The target is a bacterial protein containing a prolyl 4-hydroxylase alpha subunit Fe(2+) 2OG dioxygenase domain, with the sequence: MIEIFDDYLQEDEHQIIYDYFMGNLDKGDIANSMCWNWLNGISMKGDGHFQLVHQIFSNHNVISPAFDLMKPILKKEEVIGLARIKANCLIKTEEQIIFDWAFHTDFSDLGDEAITAIYYVNSNDGKTIFEDGKYVESKANRLLRFPHFMKHTGTTCTDEDRRIIINFNYYVPKHNHIDGI

The starting design is a 72-residue minibinder: MKGIKIIIKSPDGRTYAFGAEEDVDTEEEFNEEFDAAVEYMKDELGIEFDDEEELNELRESLLKEFELLKAL

Predicted starting complex, target first:
Amino acid sequence: MIEIFDDYLQEDEHQIIYDYFMGNLDKGDIANSMCWNWLNGISMKGDGHFQLVHQIFSNHNVISPAFDLMKPILKKEEVIGLARIKANCLIKTEEQIIFDWAFHTDFSDLGDEAITAIYYVNSNDGKTIFEDGKYVESKANRLLRFPHFMKHTGTTCTDEDRRIIINFNYYVPKHNHIDGI
Amino acid sequence: MKGIKIIIKSPDGRTYAFGAEEDVDTEEEFNEEFDAAVEYMKDELGIEFDDEEELNELRESLLKEFELLKAL
């Protein structure tokens, strides 16, 4: 049901994504640096937690120049319909926070054939967790793929300054499976 | 050639996805699939778009997405 692919992109493709989202291209020039938007809540506004987000593709529109960096993933996944691409950043916490009250699906109404994927930008001790207790560790250049209807949540990390992932919601062709979609 | 999924957020806030059963390669073919999706929403789901200009803006956005995905 869930699928995990390590070393998903070629190393040079991953390195560009890593450097962009980790802020390694910054030479003190804020005007040309990637920006994060503060969201005041994990599961609901004002819940005492926060996250940083960067929207890349939403409502049929490219929102960020980071979209060009997503193209190798979109090509390898053979995407034929794209609902959203969004990066999330969770700041390190002294003790790991497990958001087990925030199990969710990314969209409520994409249908059973829609796919959710998570691309892990940096390695850290944070996790993606499913309702059945299965979890996926954050490992740089890993892609996690699962049916969109699977509820999931995440954690903070404790061993790095932040945990950065890129979320994809999309459709693929039937890979030689016939008819009906 | 790939199939296509046309993803539409309706005026009622729900999202619908429509698949083409055959390869879609040209703007004309895309427009045929878009028109079929809108007709299905009207006839089978009772969902209508308020005006033609809004509908054309949606068509243009989806066509742009189609061209982006096709160029990959």
């Amino acid at each position: 049901m869930i699928e995990i692919f390590d070393d998903y992109l070629q190393e040079d493709e991953h390195q560009i994504i890593y450097d962009y989202f980790m802020g390694n291209l910054d030479k003190g020039d804020i005007a040309n640096s990637m920006c994060w938007n503060w969201l005041n809540g994990i599961s609901m506004k004002g819940d005492g937690h926060f996250q940083l987000v960067h929207q890349i593709f939403s409502n049929h529109n490219v929102i960020s120049p980071a979209f060009d960096l997503m193209k190798p993933i979109l090509k390898k996944e053979e995407v034929i319909g794209l609902a959203r691409i969004k990066a999330n950043c969770l700041i390190k916490t002294e003790e790991q926070i497990i958001f087990d009250w925030a199990f969710h699906t990314d969209f409520s109404d994409l249908g059973d054939e829609a796919i959710t994927a998570i691309y892990y930008v940096n390695s850290n001790d944070g996790k993606t967790i499913f309702e059945d207790g299965k979890y996926v560790e954050s490992k740089a250049n890993r892609l996690l793929r699962f049916p969109h209807f699977m509820k999931h949540t995440g954690t903070t990390c404790t061993d790095e300054d932040r945990r950065i992932i890129i979320n994809f919601n999309y459709y693929v062709p039937k890979h030689n499976h016939i008819d009906g979609i | 050639m790939k199939g296509i999924k046309i993803i539409i957020k309706s005026p009622d806030g729900r999202t619908y996805a429509f698949g083409a059963e055959e390869d879609v390669d040209t703007e004309e073919e895309f427009n045929e699939e878009f028109d079929a999706a809108v007709e299905y929403m009207k006839d089978e789901l009772g969902i209508e778009f308020d005006d033609e200009e809004e509908l054309n803006e949606l068509r243009e956005s989806l066509l742009k997405e189609f061209e982006l995905l096709k160029a990959l």

The site centres on the target's strand residues I80 to A83 and the neighbouring Y171. The binder's first strand pairs with the backbone of target I80, while its second strand meets target L110 and Y171. Its second helix runs past target H60, F57 and V79, and its last residue reaches a target helix at K71, L74 and K75. All structures and changes in binding described here come from computation, not measurement.

## Trial 1: L69->Y

Binder L69, on the second helix, rests against target V79 and I80. For L69->Y, the predicted binding verdict is unfavorable. The tyrosine also reaches target G81 and L82 and hydrogen-bonds to the L82 backbone, while binder E65 loses its own bond to that backbone. Despite its wider reach, the ring probably fits less well than leucine.

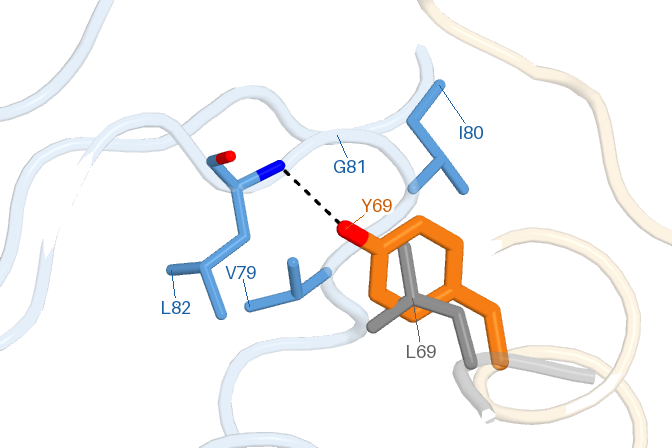
L69->Y, with the old side chain in gray, the new one in orange, and target V79, I80, G81 and L82 in blue. Only one of the repeated predictions is pictured each time, with dashes for its possible hydrogen bonds; the discussion ignores those that don't recur across predictions.

## Trial 2: K2->T, I4->D and L69->I

Binder K2 and I4 only graze target E78 and I80, respectively, while binder L69 lies against target V79 and I80. With K2->T, I4->D and L69->I, predicted affinity worsens greatly. The variant cannot be placed reliably on the target, so contacts offer no explanation, and no edit can be singled out.

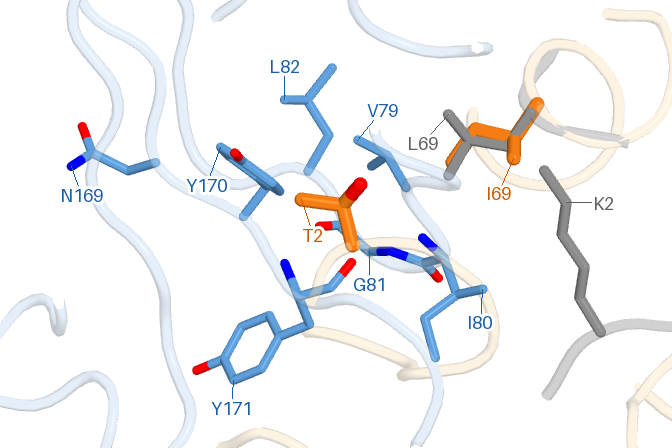
L69->I and K2->T, overlaid on the earlier design's pose, with target V79 to L82 and N169 to Y171.

## Trial 3: L69->N

Binder L69 presents a nonpolar side chain to target V79 and I80. Introducing L69->N sharply lowers predicted affinity, and no dependable bound arrangement emerges. Asparagine is shaped much like leucine but is polar, which suggests that this patch needs a hydrophobic partner.

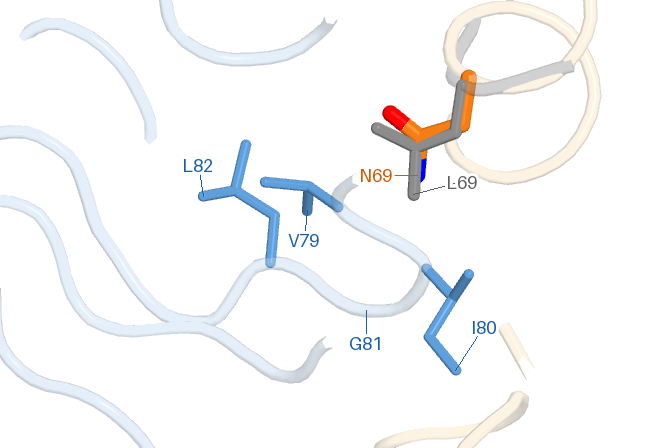
L69->N, overlaid on the earlier design's pose, beside target V79, I80, G81 and L82.

## Trial 4: K5->Y

Binder K5, on the first strand, makes a backbone hydrogen bond with target I80, lies against I80 and Y171, and forms a salt bridge with target E113. For the K5->Y variant, binding is predicted to improve, and the edit is carried forward. Tyrosine keeps the backbone pairing and both packing partners, and replaces the salt bridge with a hydrogen bond. Its rigid ring may cover the nonpolar surface better than a flexible lysine does.

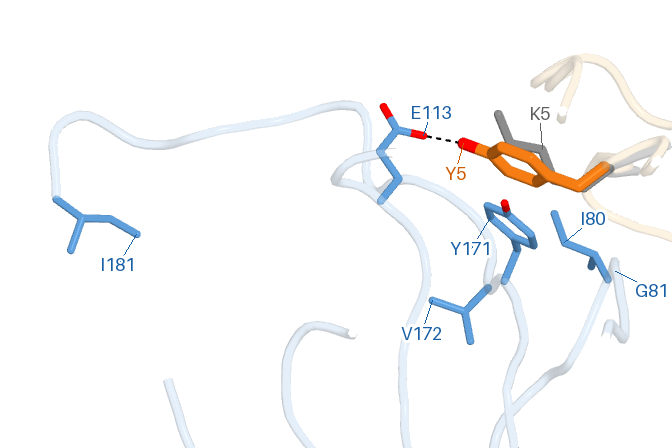
K5->Y among target I80, G81, E113, Y171 and V172.

## Trial 5: I4->W

Binder I4, also on the first strand, makes only glancing contact with target I80. Carrying I4->W, the binder is severely impaired in modelled binding relative to the best design so far. Tryptophan leans on target I80 and hydrogen-bonds to its backbone, but binder E21, L69 and L72 lose touch with target K174, V79 and K75, respectively. The bulky ring may shift the whole binder.

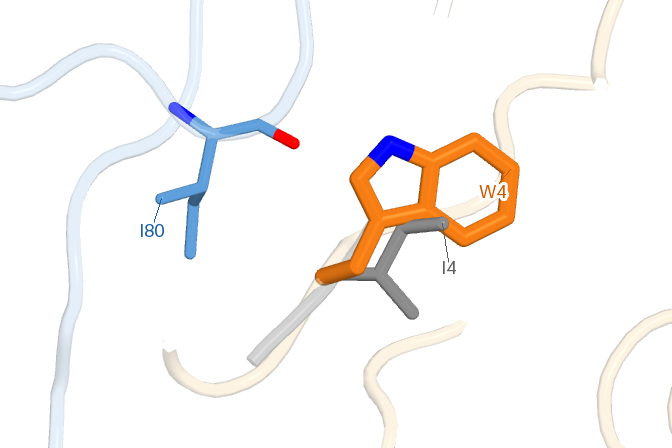
I4->W next to target I80.

## Trial 6: A17->E, E65->S and L68->A

Binder A17 touches target Y171, and binder L68 touches target F67. Binder E65 meets target F57 and hydrogen-bonds to target H60 and the L82 backbone. After A17->E, E65->S and L68->A, the binder is expected to show a large loss in affinity. Glutamate still touches target Y171, but serine makes neither hydrogen bond and alanine scarcely reaches target F67. The lost contacts or the new charge could be responsible.

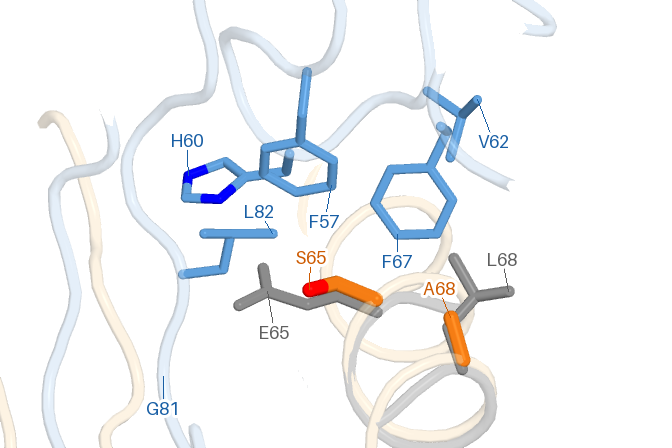
E65->S and L68->A with target F57, H60, F67 and L82.

## Trial 7: L58->M, L62->F and E65->F

Binder L58 skims target H60, binder L62 rests on it, and binder E65 hydrogen-bonds to it. For L58->M, L62->F and E65->F together, the computed verdict is unfavorable. The first two positions keep their contacts. Binder F65 lies against target F57, F67 and L82 without hydrogen bonds, and binder L69 leaves target V79. Losing the polar contacts may matter, although the edits cannot be separated.

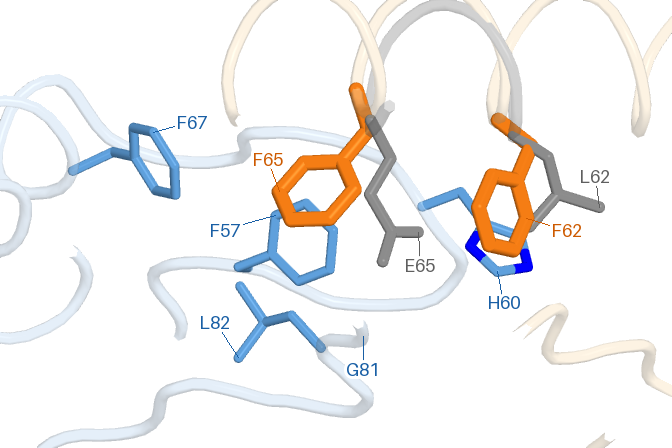
E65->F and L62->F with target F57, H60, F67 and L82.

## Trial 8: I7->V

Binder I7, on the first strand, sits among target H60, G81, L82, A83 and Y171, with a backbone hydrogen bond to H60. With I7->V, predicted affinity is roughly maintained, and the edit is not kept. Valine loses target H60 and L82, and binder E65 loses its bond to H60. New contacts may compensate: binder K9 and L58 engage target H60, and binder S61 bonds to target N61.

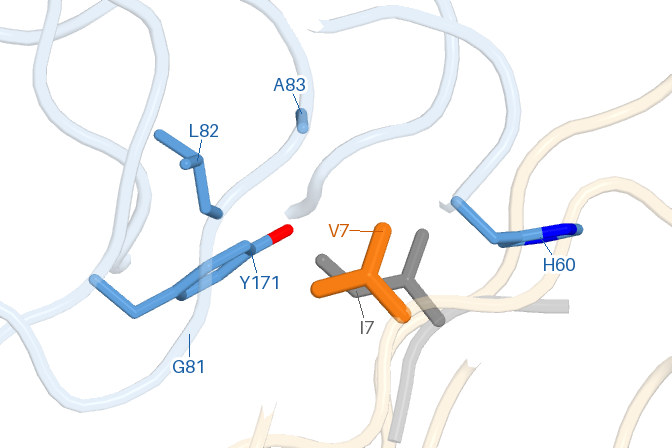
I7->V amid target H60, G81, L82, A83 and Y171.

## Trial 9: I4->F, E21->Y and L69->K

Binder I4 brushes target I80, binder loop residue E21 touches target K174, and binder L69 covers target V79 and I80. Introducing I4->F, E21->Y and L69->K greatly lowers predicted affinity and leaves the binder's placement uncertain. A charge facing the nonpolar patch is a plausible cause, consistent with L69->N, but the other edits may contribute.

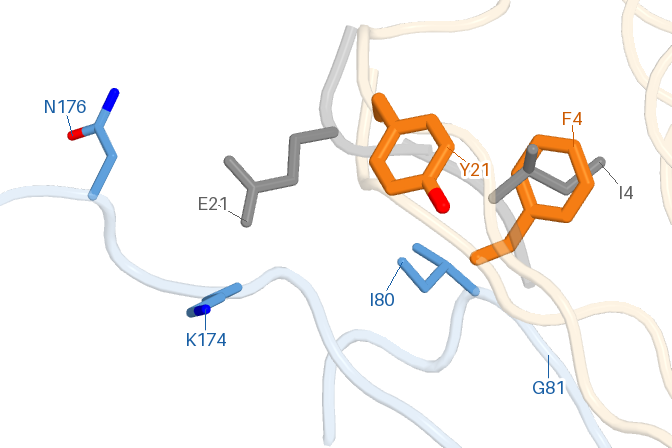
E21->Y and I4->F, overlaid on the earlier design's pose, with target I80, G81, K174 and N176.

## Trial 10: I7->F

Binder I7 occupies the space bounded by target H60, G81 to A83 and Y171. For the I7->F variant, modelled binding deteriorates badly. Phenylalanine loses the backbone hydrogen bond to target H60 and the contact with G81. Since valine is tolerated, the space probably accepts a smaller aliphatic group more readily than a large ring.

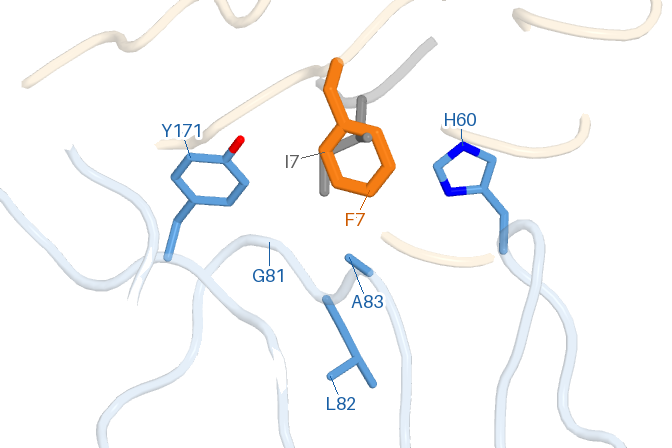
I7->F with target H60, G81, L82, A83 and Y171.

## Trial 11: L72->H

The binder's last residue, L72, nestles against target K71, L74 and K75. Carrying L72->H, the binder is predicted to bind far more weakly than the best design so far. No trustworthy bound structure results, but the target's leucine and the hydrocarbon stems of its lysines likely prefer an aliphatic partner to a polar ring.

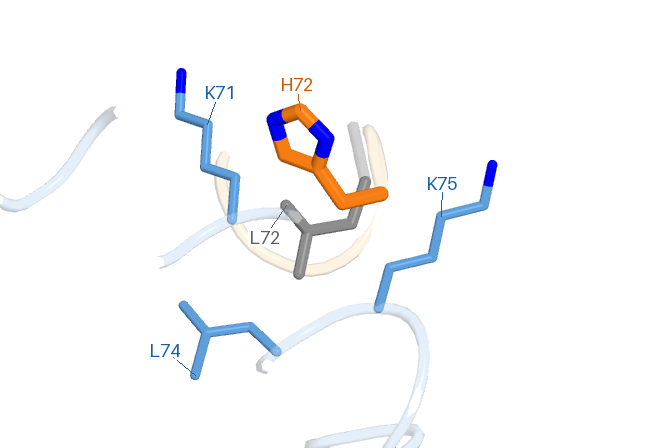
L72->H near target K71, L74 and K75.

## Trial 12: E65->T

Binder E65, on the second helix, touches target F57 and hydrogen-bonds to target H60 and the L82 backbone. After E65->T, the binder is expected to gain affinity, and the edit joins K5->Y. Threonine keeps the contact with target F57 and the H60 bond but gives up the L82 bond. Binder L69 gains target G81, while binder I7 no longer presses against target H60. A compact, neutral residue that still bonds to the histidine may be easier to bury than glutamate.

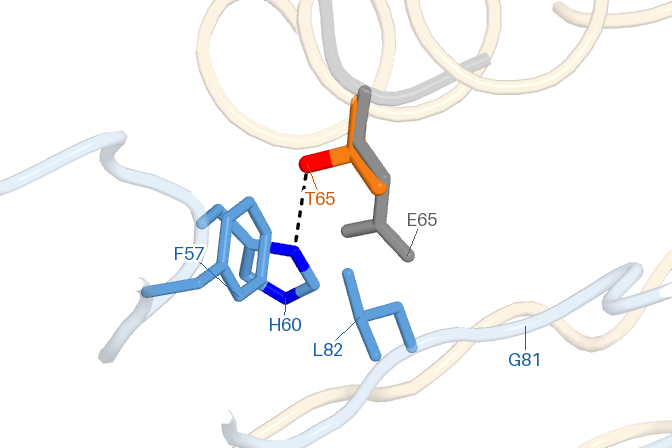
E65->T beside target F57, H60, G81 and L82.

## Trial 13: R14->K, E60->Q and L62->H

Binder R14, on the second strand, hardly reaches target D109. On the second helix, binder E60 has no lasting target contact and L62 rests on target H60. For R14->K, E60->Q and L62->H, the predicted verdict is favorable, and all three are carried forward. Lysine settles against target D109, glutamine remains unengaged, and histidine keeps the contact with target H60. Closer pairing of opposite charges may help, but no edit is tested alone.

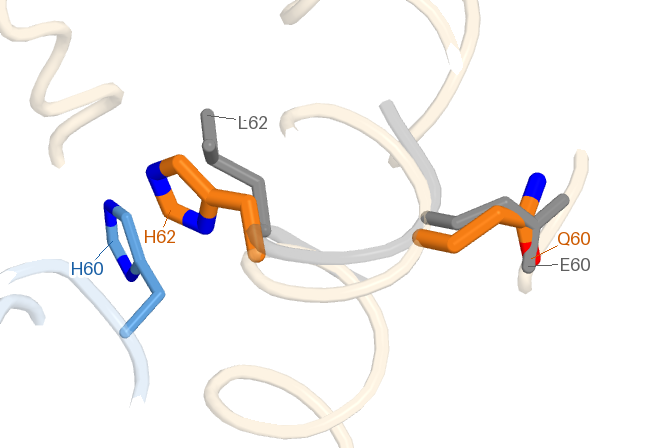
L62->H and E60->Q with target H60.

## Trial 14: L72->V

Binder L72 contacts K71, L74 and K75 on the target helix. With L72->V, computed affinity is about the same, and leucine stays. Valine loses target L74 but holds both lysines. Set beside the histidine result, this suggests that aliphatic character matters more here than length.

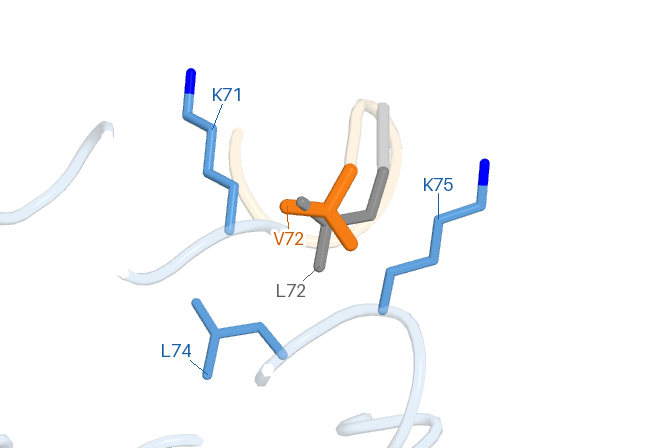
L72->V against target K71, L74 and K75.

## Trial 15: A17->L

Binder A17, on the second strand, lies against target Y171. Introducing A17->L lowers predicted affinity substantially. Leucine meets target L110 instead, binder T15 moves from that residue to target D109, and binder I7 loses target G81 and L82. The larger side chain appears to push the strands out of position.

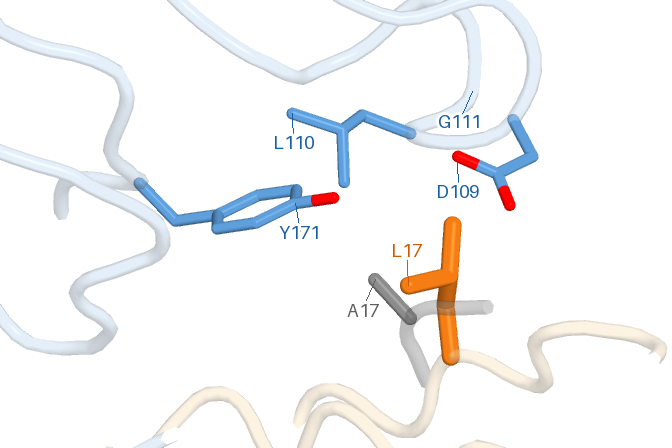
A17->L with target D109, L110, G111 and Y171.

## Trial 16: L58->R

Binder L58, on the second helix, has only marginal contact with target H60. For the L58->R variant, predicted binding is essentially unchanged, and the edit is not adopted. Arginine finds no stable partner on the target, so this position probably contributes little.

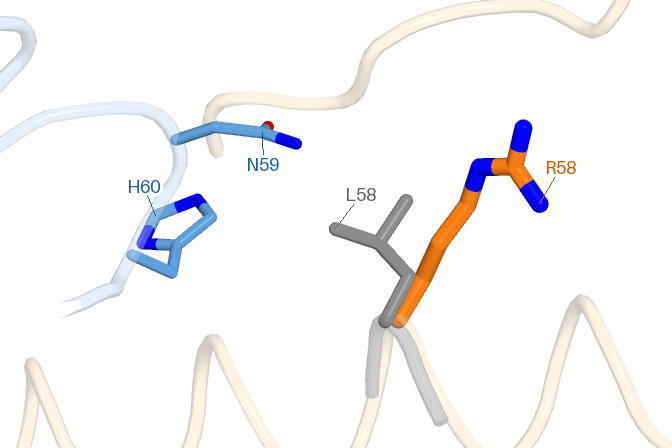
L58->R with target N59 and H60.

## Trial 17: G3->W

Binder G3, in the opening loop, just grazes target I80. Carrying G3->W, the binder is impaired in predicted binding relative to the best design so far. Tryptophan reaches target P173 and K174, and binder L72 gains a backbone hydrogen bond to target K75. However, binder K2 loses target P173 and binder I7 loses target A83, so the ring may displace more useful contacts than it adds.

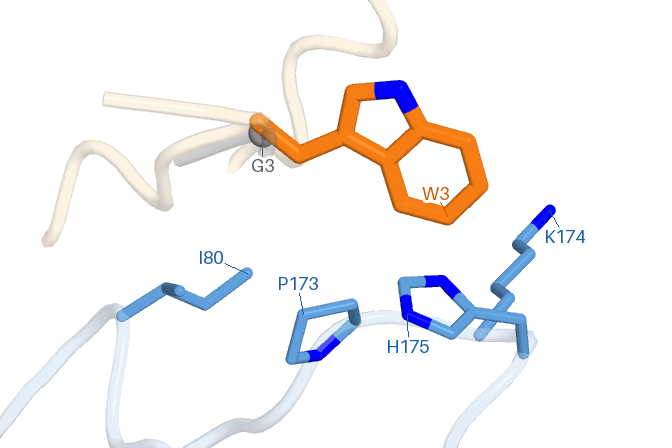
G3->W with target I80, P173, K174 and H175.

## What the target wants

The best design overall carries K5->Y, R14->K, E60->Q, L62->H and E65->T, and is predicted to bind far better than the start: MKGIYIIIKSPDGKTYAFGAEEDVDTEEEFNEEFDAAVEYMKDELGIEFDDEEELNELRQSHLKTFELLKAL

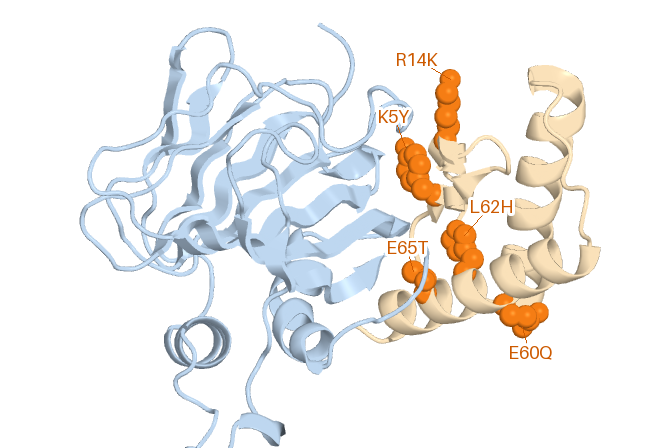
The final complex, with the target in pale blue, the binder in pale orange and side chains that differ from the start as orange spheres.

The predictions favor a binder strand paired with the backbone of target I80, with tyrosine at binder position 5 to cover target I80 and Y171 and bond to E113. Binder position 7 suits isoleucine or valine, and position 17 suits a small residue such as alanine against target Y171.

Along the binder's second helix, they favor threonine at position 65, touching target F57 and bonding to H60, and leucine at 69 over target V79 to G81. The terminal position 72 suits leucine or valine. Binder K14, Q60 and H62 are supported only as a group, while position 58 appears permissive.

The predictions disfavor added bulk at binder positions 3, 4, 7, 17 and 69, and polar side chains at 69 and 72. Larger residues often gain local contacts while disturbing others, so the modelled interface seems to reward side chains that fit the available space and leave the strands and helix seated together.